The target, a Methanobrevibacter protein adenylyltransferase: MIQVSPDEMEIIINIIQKHAKNCKVLIFGSRLKGNNKKFSDLDLAFICNEGLGLKRRINLDIKFEESDLPYKVDVVDYNEASKEFKKIIDEKNKKIWDNSG

The starting binder, a nanobody: QVQLVESGGALVQPGGSLRLSCAASGFKGEIYLVRWYRQAPGKEREWVAGMIVVLDMTSYEDSVKGRFTISRDDARNTVYLQMNSLKPEDTAVYYCNVLQPDDYWGQGTQVTVSS

Modelled complex:
């Protein structure tokens, strides 16, 4: 079970819809595994055509920080991730959004 | 194009049950959120229930918890709201809302709970 409440997930999905609509978005990391601590970040990987890009990454960071979410959201541009980090993401994730085409 | 058509609203006595349907057509790809809202006369539209489709996560407004159940039939592309133990306070126009990736709204279906 994902360690994100339904109300929190609605906030996350609405931010994605407004600011990264044409991407695929995956949850990975500790909150997917169900062993997170209450201080753990939520890890989101963004897979977009031509990459997420710096402008959208900064805007997403701002929108998540301004939101009512009770934790920090780590925004990862998948296209910029190392081969090793991509492997970590690819091994265990849950898709929450896919409007990438 | 994209259409949402609600049905199932009716006049029912207190304690009764209704199942609302929201038939969705013309959508391409995954539906992300499905929601039910209601609006009673003289009040603002209020959220009733929601489903985060890809995660099968559901949530409910406190006054309907245990009485209402949101569900979805993927094969028919239809969203349901099963309403049990209906009360006069549930009287409202009920609206279906779908996010994919834009918001789409139905026109609403009237539910009246009255003796």

The site joined a helical face of the target, from Pro6 to Gln17, to a strand running from Lys94 to Asp98. On the helix, binder Arg35 formed a salt bridge with Glu10 and a hydrogen bond with Asn14. On the strand, binder Tyr32 lay against Trp97 and Asp98 and hydrogen-bonded to the latter's backbone. CDR2 covered a largely nonpolar patch around target Pro6, Met9 and Ile96, while CDR3 reached Gln17, Lys21 and Asn99. Numbering is sequential along each chain and follows no antibody scheme.

None of these binders was made or assayed; structures and outcomes alike were computed. Each round modified the incumbent, the best design so far.

In the first round, the Tyr32Phe+Arg35Gly variant was predicted to lose much of its affinity. It could not be placed reliably on the target. The swaps removed a hydroxyl able to bond to target Asp98 and the charge paired with Glu10, and either loss could have been responsible.

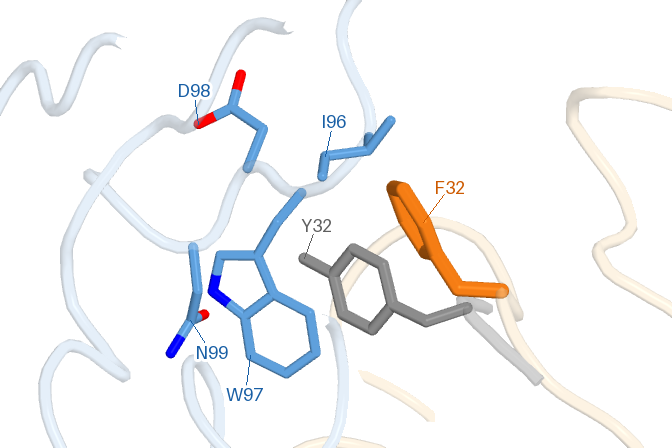
Tyr32Phe laid onto the earlier pose, with the old side chain gray, the new one orange and target Ile96, Trp97, Asp98 and Asn99 blue. Throughout, dashed lines are the polar contacts of just the one model drawn; the discussion ignores those that don't recur across predictions.

Incorporating Tyr32Ser+Thr58Trp was expected to reduce affinity sharply. No dependable complex emerged. Serine was probably too short to cover target Trp97, while tryptophan added bulk where threonine had only grazed target Pro6.

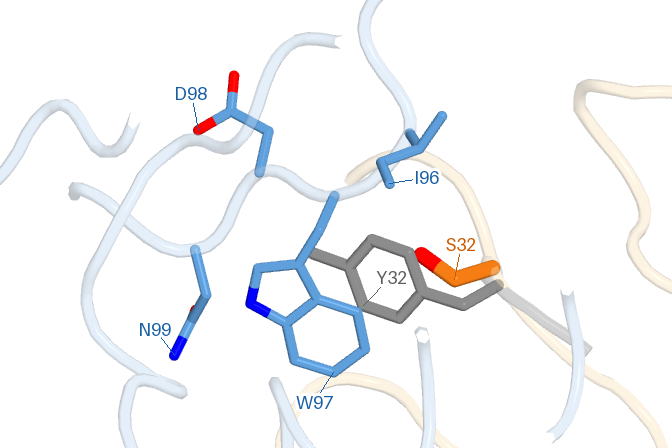
Tyr32Ser beside target Trp97 and Asp98.

Tyr32Thr+Leu55Tyr yielded a binder modelled to grip far less firmly than the incumbent. Binder Leu55 had nestled among target Ile2, Met9, Lys94 and Ile96, so both swaps altered residues facing the strand. With the new binding geometry uncertain, neither could be singled out.

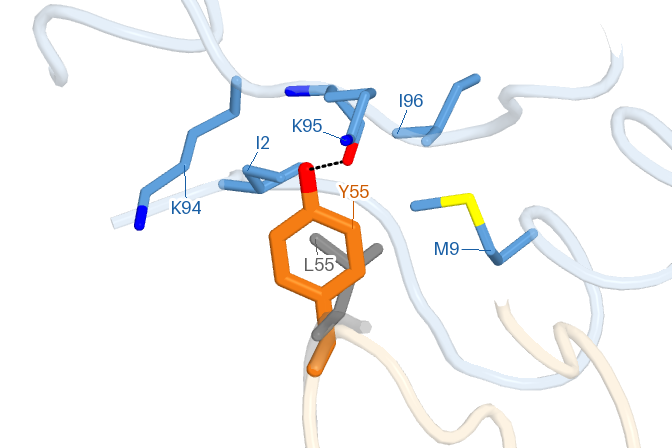
Leu55Tyr among target Ile2, Met9, Lys94 and Ile96.

Relative to the incumbent, Tyr32Thr+Leu99Thr made a poorer predicted binder. Small polar side chains replaced those resting on target Trp97 and Gln17, plausibly burying less surface, although no trustworthy pose showed this. The starting design remained the incumbent.

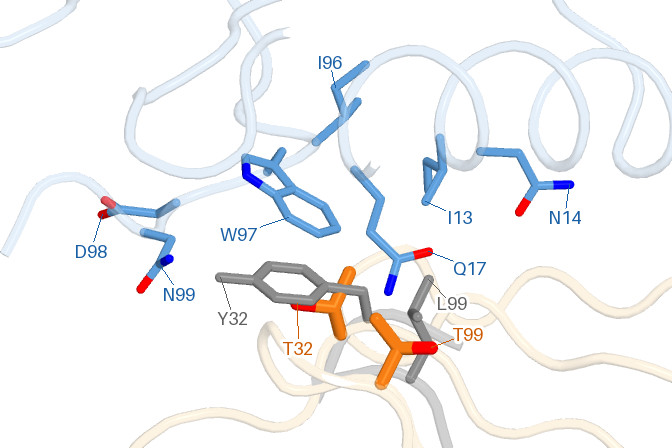
Tyr32Thr+Leu99Thr with target Gln17, Trp97 and Asp98.

The Ile52Val+Gln100Ser variant was computed to bind better and became the incumbent. Binder Ile52 had touched target Pro6, Met9 and Ile13, whereas valine kept only Met9. Binder position 100 made no lasting contact before or after, so the contacts did not explain the gain.

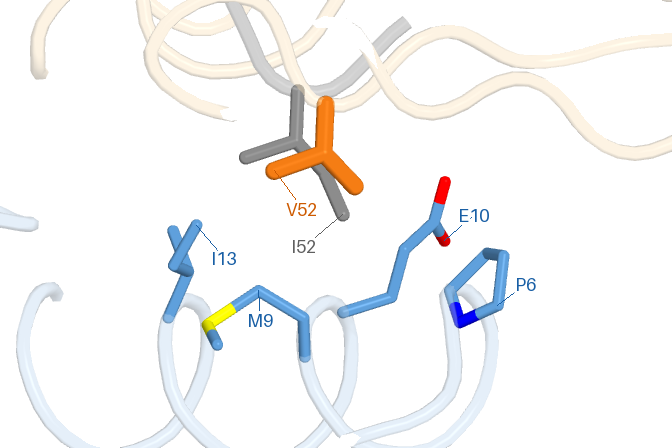
Ile52Val facing target Pro6, Met9 and Ile13.

The Tyr32Ala+Ser59Ala variant was predicted to lose affinity heavily. Binder Ala32 still met target Trp97 but lacked the hydrogen bond to the Asp98 backbone. Binder Ala59 merely brushed target Pro6 and Asp7, where serine had rested against Pro6. Both anchor points may have loosened.

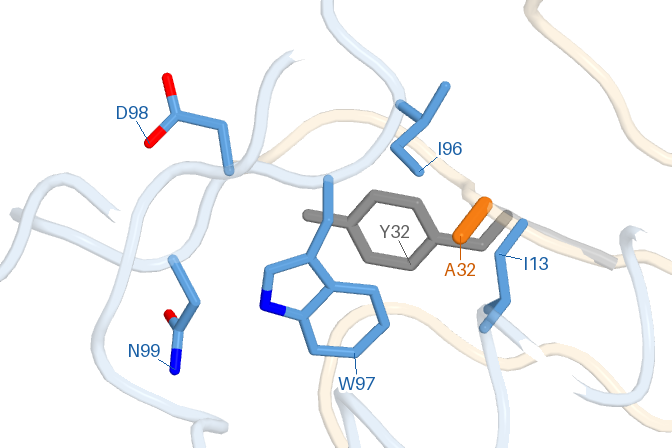
Tyr32Ala near target Ile13, Trp97 and Asp98.

Incorporating Arg35Ser alone greatly reduced the computed affinity and left the binding mode unresolved. Serine has neither the charge nor the reach of arginine, which suggested that the links to target Glu10 and Asn14 were a major support of the interface.

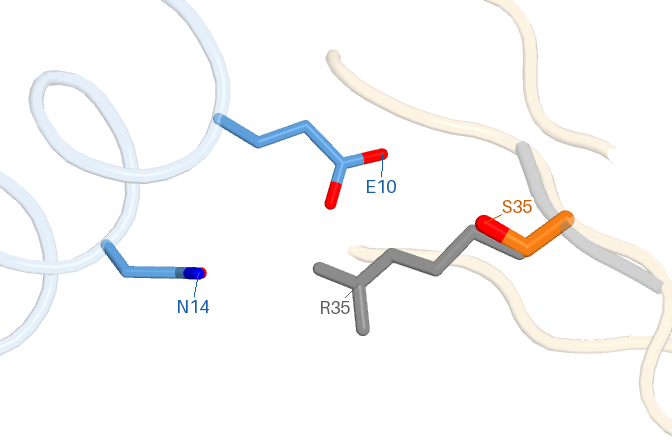
Arg35Ser laid onto the earlier pose, opposite target Glu10 and Asn14.

Tyr32Phe+Met57Ile gave a binder expected to hold the target much less firmly. No convincing pose was found. Phenylalanine lacked the hydroxyl for target Asp98, and branched isoleucine may have fitted target Ser5 and Pro6 less well than flexible methionine.

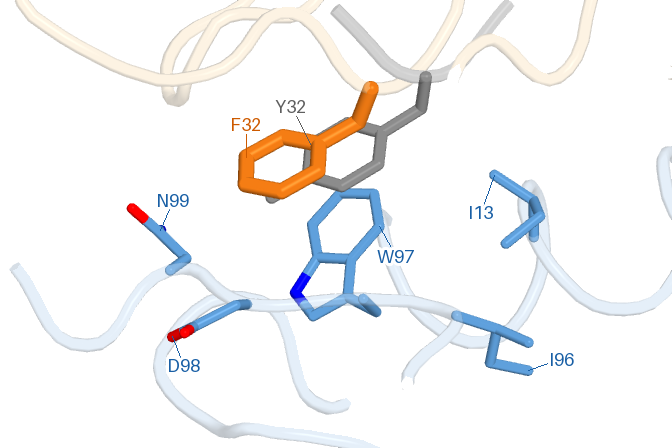
Tyr32Phe with target Ile13, Trp97 and Asp98.

Relative to the incumbent, Gly50Phe made the nanobody a better binder in the prediction, and it was carried forward. Glycine had made no persistent contact, whereas the new ring lay against target Pro6, Asp7 and Glu10. It probably filled vacant space along the helix, where proline and the methylene groups of acidic residues offer surface to an aromatic ring.

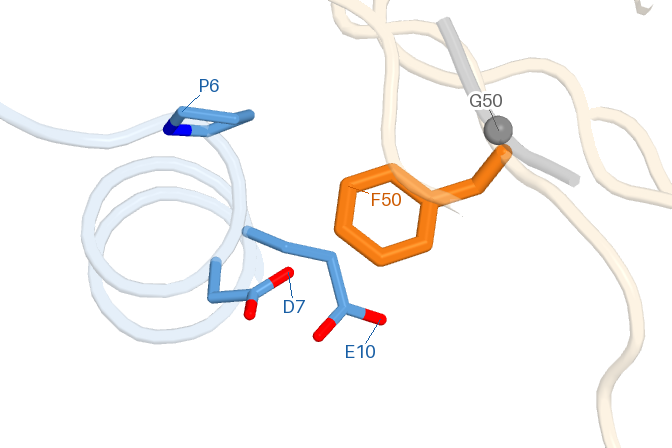
Gly50Phe against target Pro6, Asp7 and Glu10.

The Ser59Gly variant was modelled to bind far worse. In the new incumbent, binder Ser59 both touched target Pro6 and hydrogen-bonded to Asp7, and glycine did neither. A hydroxyl suits a nearby carboxylate, so its removal was a likely cause, perhaps compounded by a more flexible backbone.

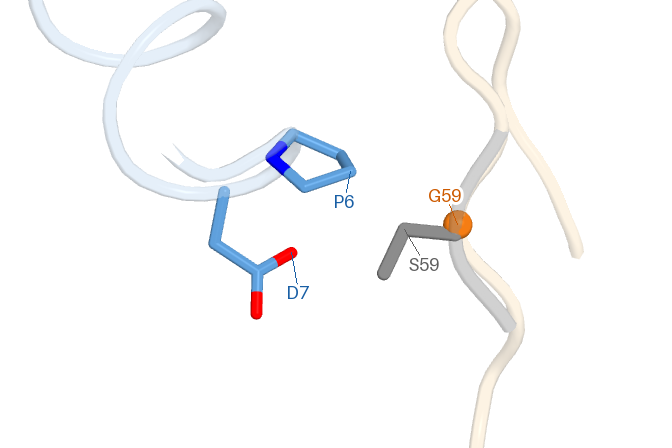
Ser59Gly beside target Pro6 and Asp7.

The Phe50Asn+Met57Val variant was expected to lose a great deal of affinity. Asparagine traded the ring's broad packing for a hydrogen bond to target Glu10, and valine kept target Pro6 but not Ser5. Binder Val52 gained contact with Pro6, but binder Ser59 lost Pro6 and Asp7, and binder Leu55 lost target Lys94. The new bond apparently could not repay these losses.

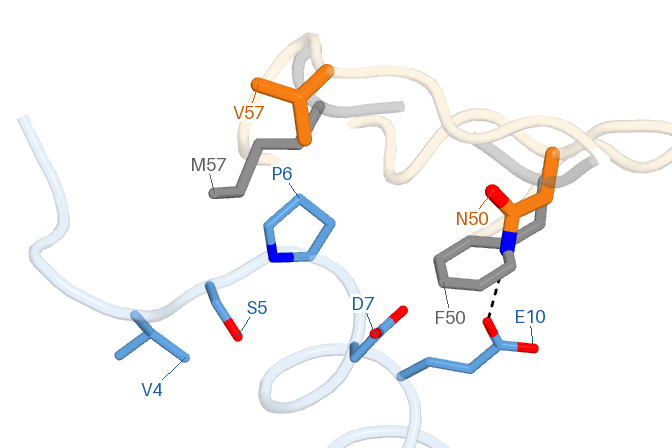
Phe50Asn+Met57Val along target Ser5, Pro6, Asp7 and Glu10.

Incorporating Leu99Arg was predicted to cut affinity steeply. Arginine preserved the contact with target Gln17, reached Trp97 and hydrogen-bonded to Asn14, so the contacts gave no reason for the decline. One possibility was the cost of partly burying a positive charge near binder Arg35, which also engaged Asn14.

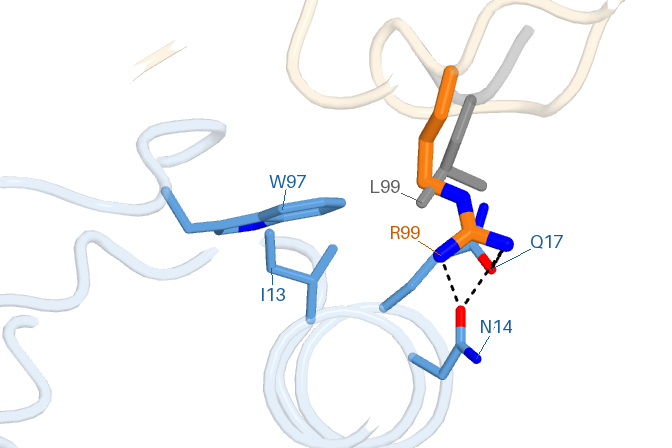
Leu99Arg with target Asn14, Gln17 and Trp97.

Val52Pro+Thr58Arg yielded a binder computed to grip less firmly than the incumbent. Proline touched target Pro6 as well as Met9, while arginine, like threonine, only skimmed Pro6. Binder Tyr32 gained target Ile13 and binder Val54 gained Ile2 and Met9, though binder Leu55 lost Lys94. The added packing left the result unexplained; proline may have strained the CDR2 backbone.

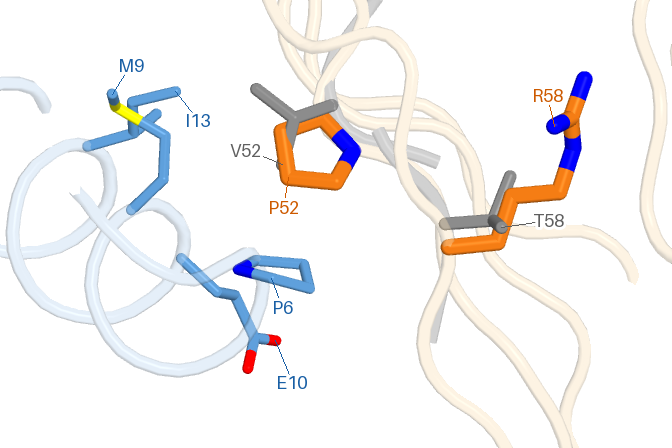
Val52Pro+Thr58Arg near target Pro6 and Met9.

Relative to the incumbent, Tyr32Gly+Pro101Arg made a roughly equivalent predicted binder and was not adopted. Glycine gave up the bond to target Asp98 and most contact with Trp97. Binder Arg101 kept proline's backbone bond to target Gln17 and added one to Lys21, but no longer covered Trp97. Binder Asp102 lost its salt bridge to Lys21, and binder Ser59 its packing on Pro6. Meanwhile, binder Glu30 formed hydrogen bonds with target Asn99 and the Asp98 backbone, perhaps standing in for the tyrosine.

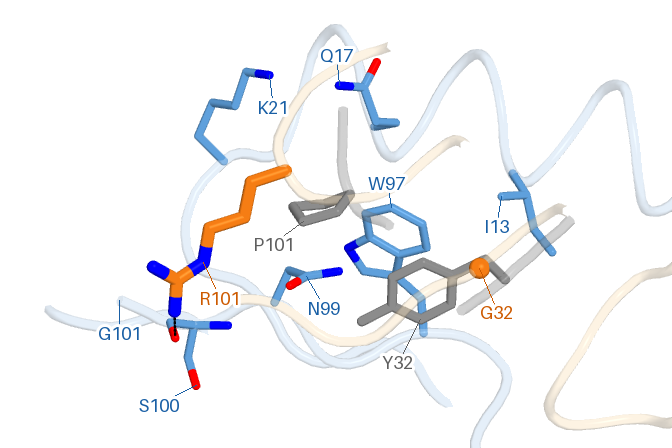
Tyr32Gly+Pro101Arg with target Gln17, Lys21, Trp97 and Asn99.

The Tyr32Lys+Pro101Thr variant was modelled to bind much worse. Lysine lay on target Trp97 without bonding to Asp98, and threonine hydrogen-bonded to target Gln17 and Asn99 but lost proline's packing. Binder Ser59 again slipped off target Pro6. This time binder Glu30 supplied no substitute bond and lost its salt bridge to target Lys95, which may explain the contrast with the preceding round.

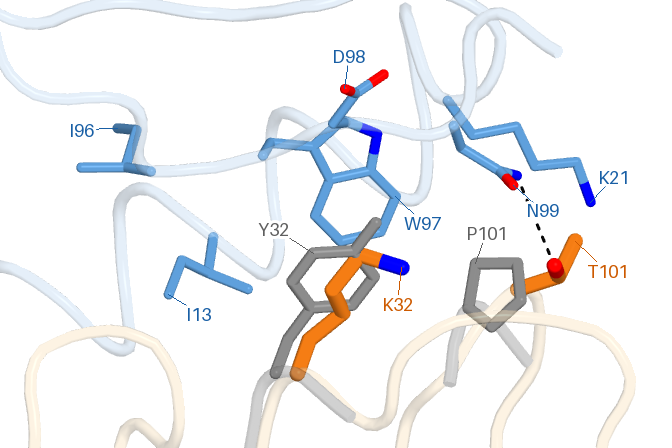
Tyr32Lys+Pro101Thr with target Lys21, Trp97, Asp98 and Asn99.

The Leu55Ser variant was predicted to keep about the affinity of the incumbent, which stayed in place. Serine abandoned the contacts with target Ile2, Met9, Lys94 and Ile96, while binder Val52 picked up Pro6. Leucine's extensive packing thus seemed to contribute little on balance.

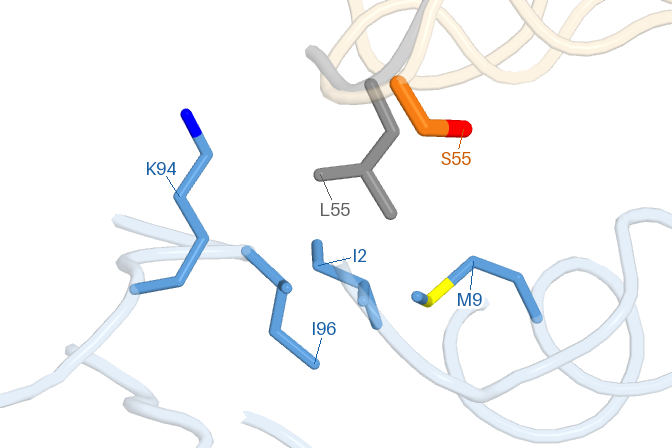
Leu55Ser opposite target Ile2, Met9, Lys94 and Ile96.

Incorporating Gly29Lys+Leu55Phe boosted the computed affinity, and both swaps were kept. Lysine hydrogen-bonded to target Asn99, where glycine had offered no stable contact, and phenylalanine occupied the same patch as leucine. Binder Tyr32 gained target Ile96 as binder Val54 lost it, and binder Leu99 reached target Trp97. The benefit could have come from the new bond, the larger nonpolar surface or both.

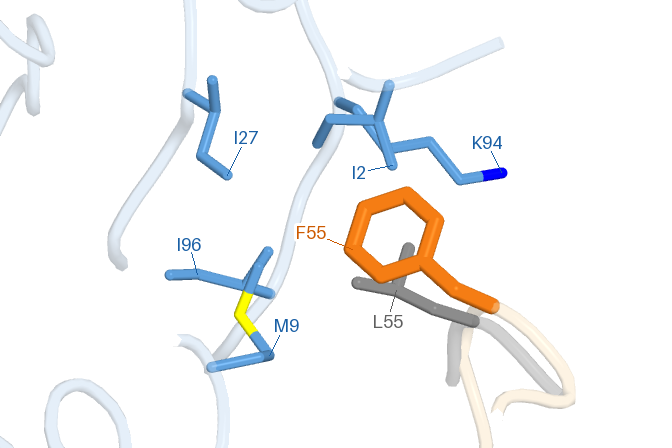
Leu55Phe among target Ile2, Met9, Ile27, Lys94 and Ile96.

Tyr32His+Phe50Trp produced a binder expected to grip far less firmly than the incumbent. Histidine bonded to the backbone of target Ile96 instead of Asp98, and binder Glu30 came close to the like charge of Asp98. Tryptophan kept target Asp7 and Glu10, but both it and binder Ser59 lost Pro6. Preserving aromatic character at the two positions was apparently not enough.

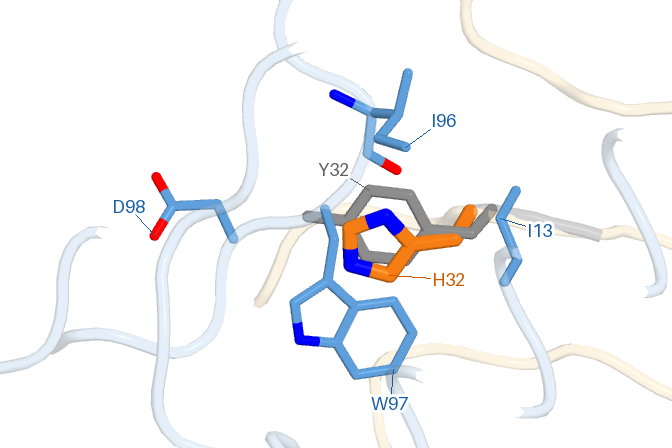
Tyr32His beside target Ile96, Trp97 and Asp98.

The best design overall carried Gly29Lys+Gly50Phe+Ile52Val+Leu55Phe+Gln100Ser. It was predicted to bind far better than the starting nanobody, through a confidently modelled interface.

Its sequence: QVQLVESGGALVQPGGSLRLSCAASGFKKEIYLVRWYRQAPGKEREWVAFMVVVFDMTSYEDSVKGRFTISRDDARNTVYLQMNSLKPEDTAVYYCNVLSPDDYWGQGTQVTVSS

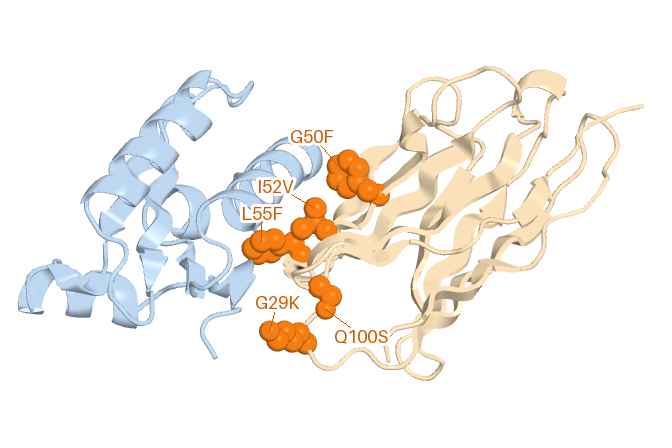
The final complex, with the target pale blue, the binder pale orange and the side chains changed from the start as orange spheres.

The predictions favored a binder that held both helix and strand. Single swaps gave the clearest evidence on the helix: arginine at binder position 35 for target Glu10 and Asn14, phenylalanine at 50 across Pro6, Asp7 and Glu10, serine at 59 for Asp7, and leucine rather than arginine at 99 beside Gln17. On the strand, they favored tyrosine at binder position 32, covering target Trp97 and bonding to the Asp98 backbone. It was never swapped alone, but every variant lacking it fared worse except the one in which binder Glu30 took over that bond.

Binder Lys29 with Phe55, and Val52 with Ser100, were supported only as pairs, and position 55 also tolerated serine. The predictions argued against trimming binder Arg35 or Ser59, against combinations that pulled CDR2 away from target Pro6, and against giving up the Asp98 backbone bond without a replacement.